# Nanobody variants against a Bacteroidota acyl carrier protein

The target is an acyl carrier protein from Bacteroidota: MEKEIKLGVYRILRKLGVNREEIYPEAKFNTDYFFDDMDWNCFLFFIESKFNISISDDEQKELVTVANTIDIVDRHVHAMHIN

The starting nanobody, numbered sequentially along its chain: QVQLQESGGGLVQAGGSLRLSCAASGSLDNVLLMGWYRQAPGKEREFVAGILDEEYINYADSVKGRFTISRDNAKNTVYLQMNSLKPEDTAVYYCAVMVLVPSGSSRYRGRTQDYWGQGTQVTVSS

The predicted pose of the binder on its target:
Amino acid sequence: MEKEIKLGVYRILRKLGVNREEIYPEAKFNTDYFFDDMDWNCFLFFIESKFNISISDDEQKELVTVANTIDIVDRHVHAMHIN
Amino acid sequence: QVQLQESGGGLVQAGGSLRLSCAASGSLDNVLLMGWYRQAPGKEREFVAGILDEEYINYADSVKGRFTISRDNAKNTVYLQMNSLKPEDTAVYYCAVMVLVPSGSSRYRGRTQDYWGQGTQVTVSS
Repeated sequence: MEKEIKLGVYRILRKLGVNREEIYPEAKFNTDYFFDDMDWNCFLFFIESKFNISISDDEQKELVTVANTIDIVDRHVHAMHIN
Repeated sequence: QVQLQESGGGLVQAGGSLRLSCAASGSLDNVLLMGWYRQAPGKEREFVAGILDEEYINYADSVKGRFTISRDNAKNTVYLQMNSLKPEDTAVYYCAVMVLVPSGSSRYRGRTQDYWGQGTQVTVSS
């Protein structure tokens, strides 16, 4: 489950032009990938559509690193299975 | 470098249907997303639906089950089929295209550039 989520997040970053060698859990969207507002909007679109989730405005503030994204997606996927 | 032309808006009674079209032209290499946004009077522009391909399609919660986005790659055209329309759907609908502008080197990330149409009015009367 988490490995599949990780691979999906990595594939999405590749779609946004991030080179394979620059993708690792501690990478920061702002300072390592230089995401602006449009990059971020596309990233969220891909994440939400790929995983069929909705990330709240408050949760979006937690999305600083690639690992943060994997964690938030994992929480949503597990919450859907509990209900 | 990308030009967008919306069509298909108009006045319709609640429960009715409309189909919006957006024809895209210009430099359409590296498209990341094509979609629809809307803005009602006194409100901020909000996402309605977006598509890249069959894997990447999403809708705003308020339109799920009623609206369908589709894309004709041969014509570079995106469509929004709007069914079971409600007065709350009244807004100016904007077509948007997001493209990846590469750096010219595989070592560096490009950036996302957005392009917008002029909008088409949709009015749903009760």

All structures and outcomes here are computational predictions, untested by experiment.

## CDR2 and the target's helical face

Y56K+D114T changes the binder's CDR2 Tyr56, which lies against target Ile12, Lys15, Phe45, Phe46 and Lys50, and CDR3 Asp114, which meets target Met38. The predicted binding outlook is strongly negative. No reliable complex emerges, perhaps because lysine replaces a ring with a positive charge between target lysines. The starting design remains the parent, the best design so far, on which each variant is built.

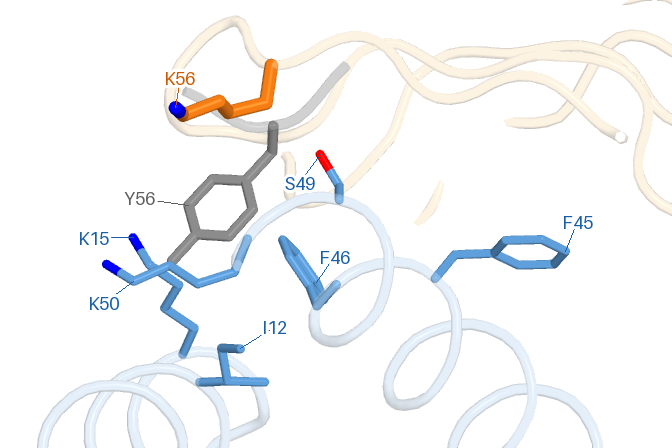
Y56K beside target Ile12, Lys15, Phe45, Phe46 and Lys50, with the old side chain gray, the new one orange and target residues blue. In every panel, a dashed line is a polar contact in that particular model; some don't hold up in repeat predictions, and the text doesn't count them.

L52G removes a CDR2 side chain resting on target Phe46. With this mutation, the binder is predicted to bind better. Gly52 only grazes target Phe45 and Phe46, but binder Leu32 now reaches target Lys15, so the space may let neighboring loops settle. This variant becomes the parent.

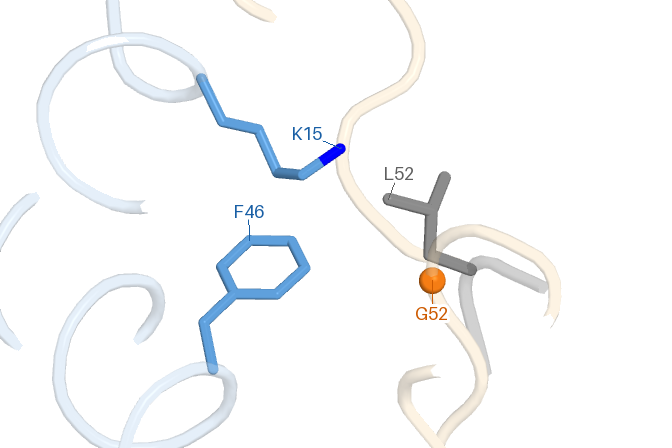
L52G with target Lys15 and Phe46.

G50V+Y56W enlarges binder Gly50, at the edge of target Phe45, and Tyr56, which touches target Ile12, Lys15, Phe46, Ser49 and Lys50. The pair appears to impair predicted binding severely. The complex cannot be modelled with confidence; either larger side chain could crowd this face.

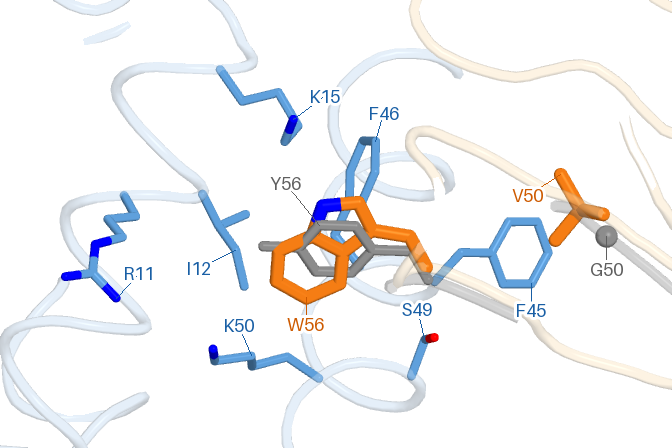
G50V+Y56W near target Lys15, Phe45, Phe46, Ser49 and Lys50.

## CDR3 and the target's loops

R107T+Y108R replaces CDR3 Arg107, which has no lasting contact, and Tyr108, which leans on target Phe34. Carrying both, the binder improves on its parent in predicted binding, and they are kept. Thr107 hydrogen-bonds through its backbone to target Asn19, bonds to the Asp32 backbone and touches Glu22. Arg108 lies against target Val18, Tyr33 and Phe35, bonds to the Leu16 and Tyr33 backbones and forms a salt bridge with Asp39. It largely takes over the site of binder Arg109, which shifts toward target Arg14. The rearrangement probably helps by engaging more target backbone.

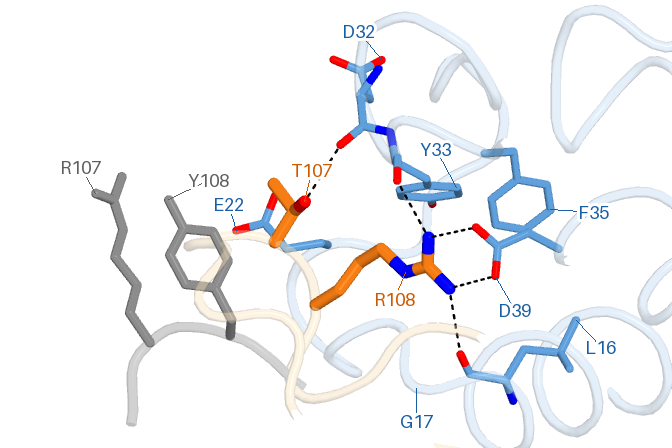
R107T+Y108R, with the old binder overlaid on the new pose, among target Leu16, Glu22, Asp32, Tyr33, Phe35 and Asp39.

L32N+S106D changes CDR1 Leu32, nestled against target Lys15, Leu16 and Phe46, and CDR3 Ser106, whose backbone bonds to target Asn19. It greatly weakens predicted binding. Asn32 keeps Phe46 and bonds to the Lys15 backbone but loses Leu16, while Asp106 and binder Thr107 give up backbone bonds to Asn19. Lost hydrophobic packing and a displaced CDR3 may both contribute.

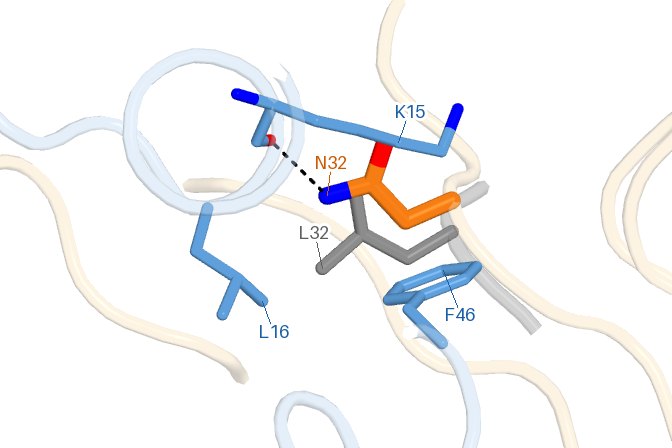
L32N with target Lys15, Leu16 and Phe46.

R109Q changes a binder arginine that bonds to the target Arg14 backbone, lies along Gly17, and uses its own backbone to bond with Gly17 and Asn19. On a quick pass, the prediction looks binding-neutral, and the parent stays. Gln109 loses the Arg14 link but keeps the bonds to Gly17 and Asn19, suggesting that the main chain matters more here than the charge.

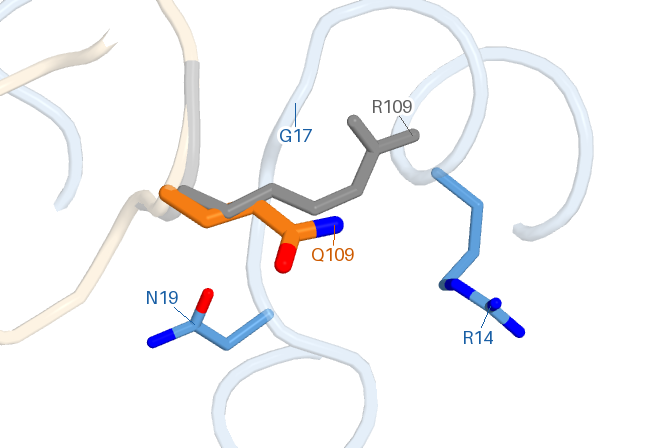
R109Q with target Arg14, Gly17 and Asn19.

## Contacts across CDR2 and CDR3

Y56F+D114A trims binder Tyr56, now against target Lys15, Phe45, Phe46, Ser49 and Lys50, and Asp114, beside target Met38. The computed outlook for binding is negative. Ala114 still meets Met38, but Phe56 loses Phe45 and Ser49, and binder Ile57 loses its backbone bond to Ser49. The hydroxyl may help position the ring, though its effect is not isolated.

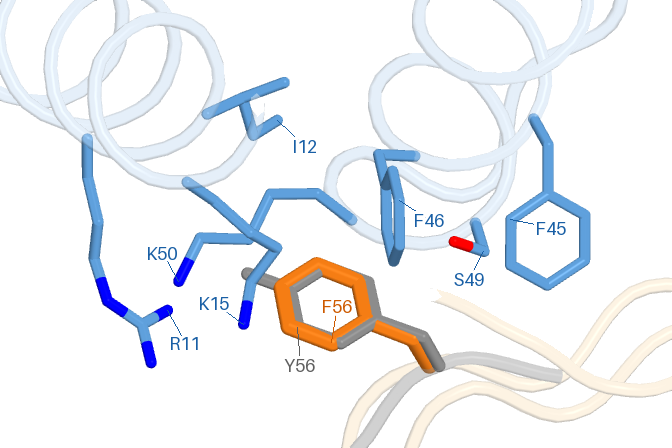
Y56F near target Lys15, Phe45, Phe46, Ser49 and Lys50.

L100A+R109G shortens binder Leu100, which covers target Leu16 and Gly17, and Arg109, bonded to target Arg14, Gly17 and Asn19. If both mutations are made, binding is expected to be much worse. Ala100 makes no persistent contact, and Gly109 leaves its partners, only brushing target Phe34 and Asp39. Less hydrophobic support and a more flexible backbone could each unseat CDR3.

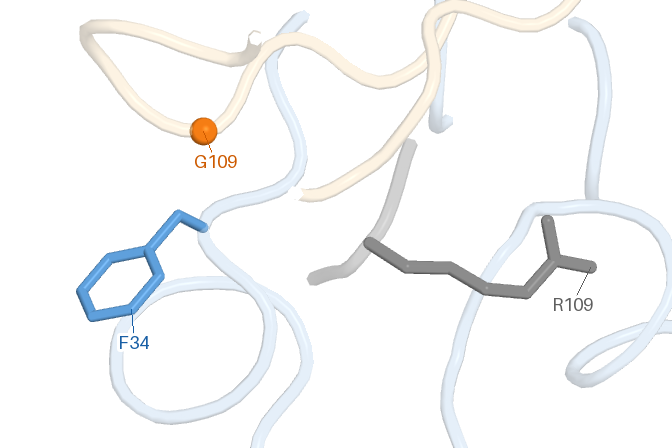
R109G near target Phe34, with the old binder overlaid on the new pose.

Y56G removes the binder's ring from target Lys15, Phe45, Phe46, Ser49 and Lys50. In the model, it appears to impair binding. Gly56 merely skims Phe45 and Ser49, and binder Ile57 loses its bond to Ser49. New salt bridges from binder Glu54 to target Arg11 and Lys15 apparently cannot make up for the aromatic packing.

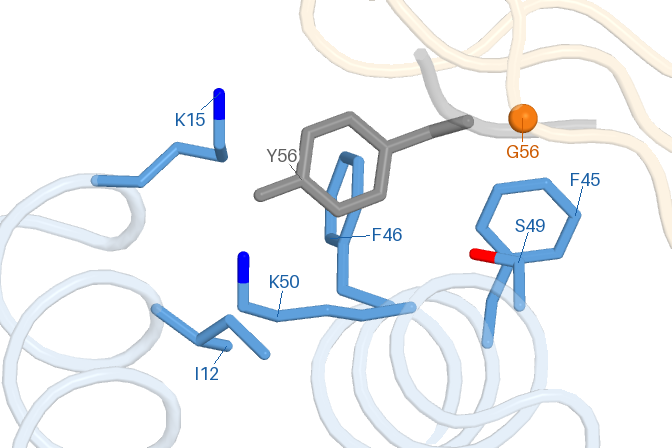
Y56G with target Lys15, Phe45, Phe46, Ser49 and Lys50.

D53E+L100F+R109K+D114F changes binder Asp53, salt-bridged to target Lys15; Leu100, on Leu16 and Gly17; Arg109, bonded to Arg14, Gly17 and Asn19; and Asp114, on Met38. This binder is predicted to be greatly impaired relative to the parent. Both phenylalanines keep the old contacts, but Glu53 loses the salt bridge and Lys109 retains only its bond to Gly17. Binder Leu32 also leaves target Lys15 and Leu16, so the cost may be spread across the loops.

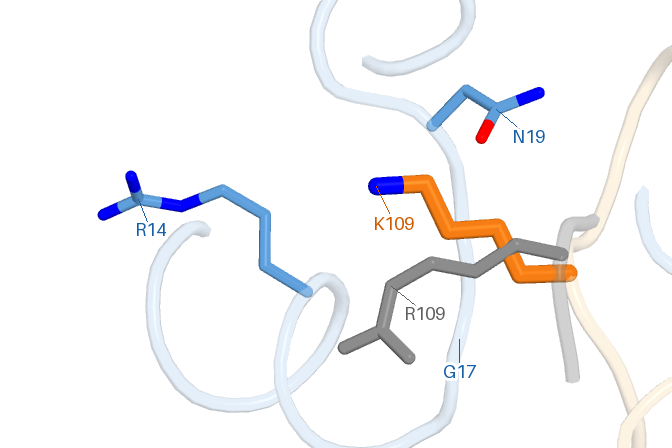
R109K with target Arg14, Gly17 and Asn19.

## CDR3 around target Asp39

L100A+T107G+R108G+T112F alters binder Leu100, on target Leu16 and Gly17; Thr107, bonded to Asn19 and Asp32; Arg108, salt-bridged to Asp39; and Thr112, which touches Met38 and bonds to Asp39. The combination sharply weakens predicted binding. No dependable pose is found, plausibly because several anchors go at once while a ring replaces a compact side chain.

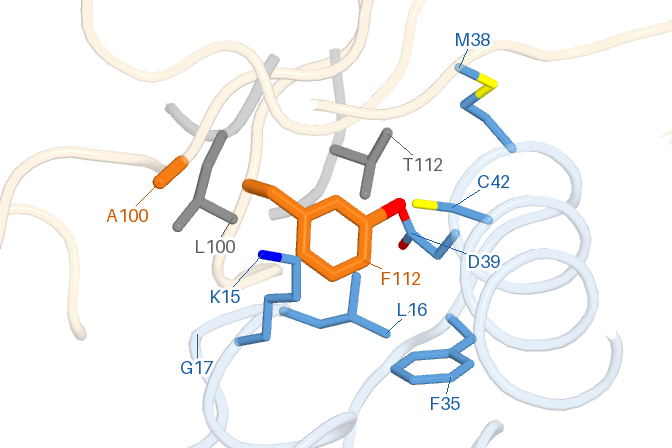
L100A and T112F near target Leu16, Gly17, Met38, Asp39 and Cys42.

T112V+D114T changes binder Thr112, which touches target Met38 and bonds to Asp39 through both side chain and backbone, and Asp114, beside Met38. At first look, the pair seems to help predicted binding, and it enters the parent. Val112 gives up the hydroxyl bond, keeps the backbone bond and gains target Cys42, as does binder Leu32. Thr114 stays on Met38. Less polar side chains probably suit this hydrophobic patch. D114T also appeared in the first variant, which points to Y56K as the likelier problem there.

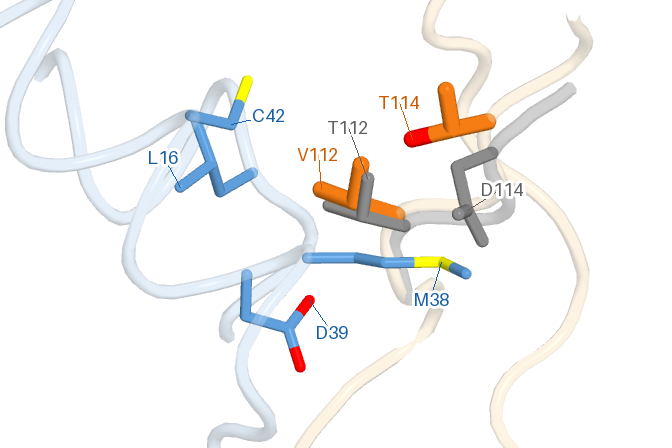
T112V+D114T with target Leu16, Met38, Asp39 and Cys42.

L100A+T107G+R108G+G110P removes binder Leu100 from target Leu16 and Gly17, Thr107 from Asn19 and Asp32, and Arg108 from Asp39, and replaces Gly110, backbone-bonded to Gly17. The modelled binding outlook is very poor. Positions 100, 107 and 108 lose all lasting contact, and Pro110, which has no backbone NH to donate, loses the Gly17 bond. The loop probably has too little left to hold it.

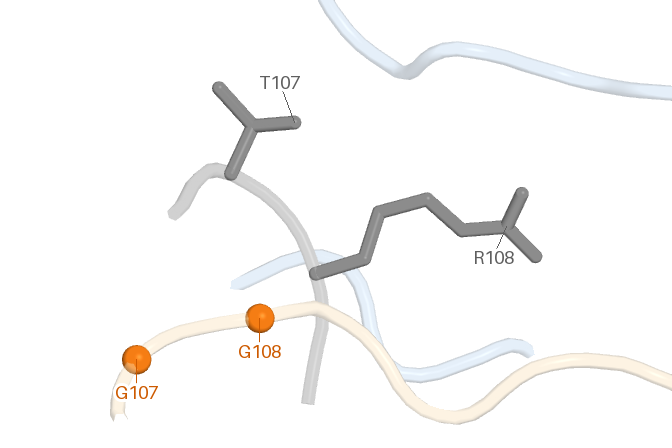
T107G and R108G, with the old binder overlaid on the new pose and no target residue near enough to draw.

## CDR3 along target Gly17

D29F+L33A+R109Y+Q113Y changes CDR1 Asp29, which has no stable contact, and Leu33, on target Phe45, plus CDR3 Arg109, bonded to target Arg14, Gly17 and Asn19, and Gln113, at the fringe of Met38. With these mutations the binder should, by prediction, bind better, and all carry forward. Tyr109 preserves the hydrogen bonds and adds packing against Val18 and Asn19. Tyr113 settles onto Met38, Ala33 touches both Phe45 and Phe46, and Phe29 stays unengaged. Broader packing is a plausible cause, but no single mutation can be credited.

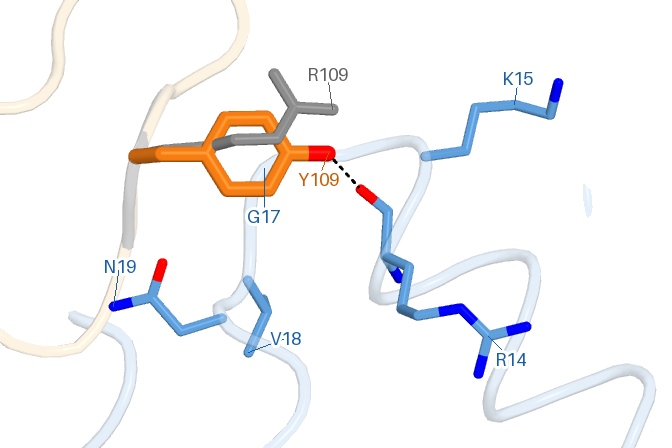
R109Y with target Arg14, Gly17, Val18 and Asn19.

Y56F+Y109L replaces binder Tyr56, against target Lys15, Phe45, Phe46, Ser49 and Lys50, and Tyr109, stretched along target Arg14 and Gly17 to Asn19. This appears to impair computed binding. Phe56 keeps the same partners, whereas Leu109 keeps only its backbone bonds to Gly17 and Asn19. The contacts point toward position 109, although Y56F was also present in an earlier setback.

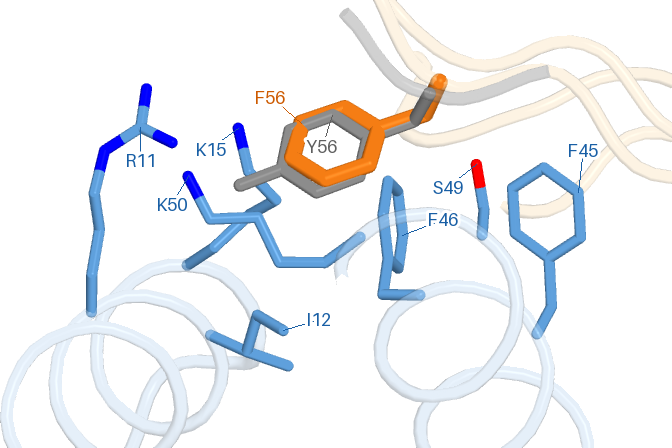
Y56F among target Lys15, Phe45, Phe46, Ser49 and Lys50.

G110E adds a side chain where the binder's backbone bonds to that of target Gly17. Carrying it, the binder falls below the parent in predicted binding. That bond survives, but binder Leu100 and Tyr109 lose their packing against Gly17, and Tyr109 loses its bond to target Arg14. Glycine probably allows the closest approach between the loops.

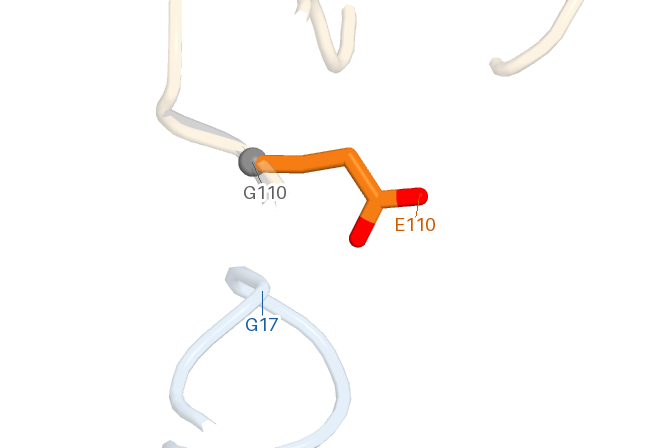
G110E beside target Gly17.

## The flanks of target Phe45 and Cys42

N58I+G110K changes CDR2 Asn58, against target Phe45 and Ser49, and Gly110, bonded to target Gly17. It weakens predicted binding substantially. Ile58 adds target Glu48 and Lys110 keeps the backbone bond, yet binder Ala33, Phe47 and Tyr56 lose target Phe46, Phe45 and Lys15, respectively. Added bulk at either site may shift the binder off the helical face.

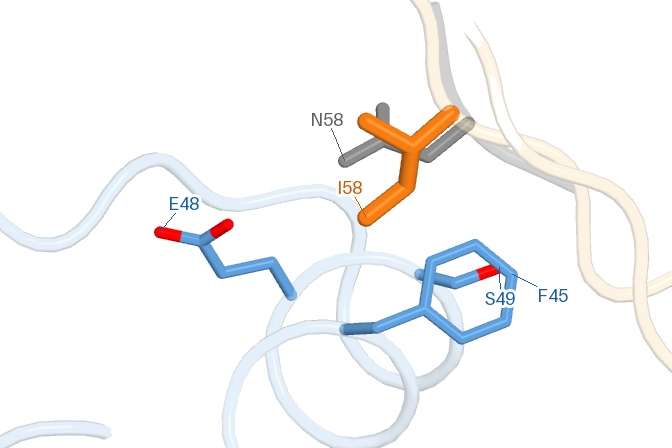
N58I with target Phe45, Glu48 and Ser49.

N58S+V112W shrinks binder Asn58, on target Phe45 and Ser49, and enlarges Val112, which sits among target Leu16, Met38, Asp39 and Cys42. A quick read of the prediction suggests that it hurts binding badly. Ser58 loses Ser49. Trp112 reaches target Phe46 but abandons Met38 and Asp39, including the backbone bond, while binder Leu32 loses Cys42 and Ala33 loses both phenylalanines. The indole is probably too large here.

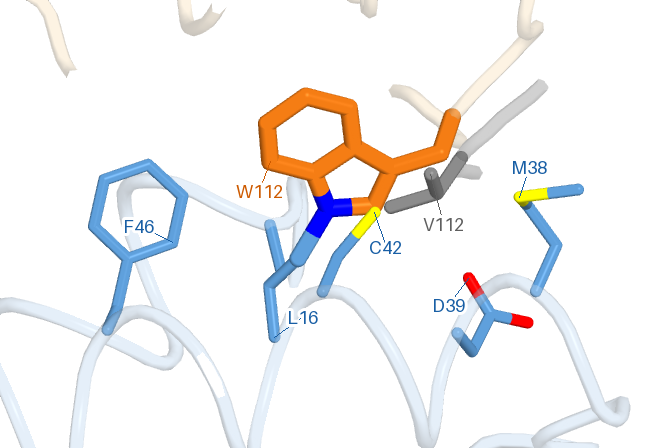
V112W with target Leu16, Met38, Asp39, Cys42 and Phe46.

## What the predictions favor

The best design carries D29F+L33A+L52G+R107T+Y108R+R109Y+T112V+Q113Y+D114T. It has a confidently modelled interface and is predicted to bind far better than the start.

Its sequence is: QVQLQESGGGLVQAGGSLRLSCAASGSLFNVLAMGWYRQAPGKEREFVAGIGDEEYINYADSVKGRFTISRDNAKNTVYLQMNSLKPEDTAVYYCAVMVLVPSGSSTRYGRVYTYWGQGTQVTVSS

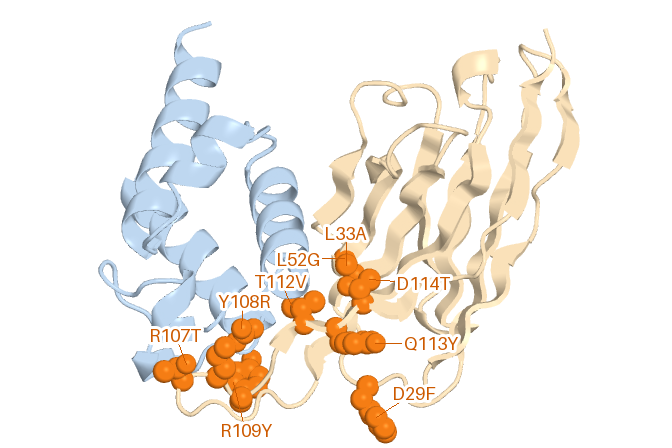
The whole final complex, with the target pale blue, the binder pale orange and side chains that differ from the start as orange spheres.

On the target's helical face, around Lys15, Phe45 and Phe46, the predictions favor tyrosine at binder position 56, with glycine at 52 leaving room nearby. The best design also keeps hydrophobic Leu32, Asp53 paired with target Lys15, and Asn58 beside Phe45, although these were only changed in combination.

Along the target's loops, they favor a CDR3 that hydrogen-bonds to Gly17 and Asn19, with Thr107, Gly110, and Leu100 covering target Leu16. Arginine at 108 suits target Asp39 and the backbone carbonyls nearby. Position 109 does not seem to need a charge, and tyrosine offers broad packing there. Target Met38 and Cys42 are best matched by compact Val112, accompanied by Tyr113 and Thr114.

The predictions argue against removing the ring at binder position 56, adding a side chain at 110, placing an aromatic residue at 112, or stripping the CDR3 side chains at 100, 107 and 108. Much of this evidence comes from combined mutations, so it supports these groups of residues more firmly than any one member.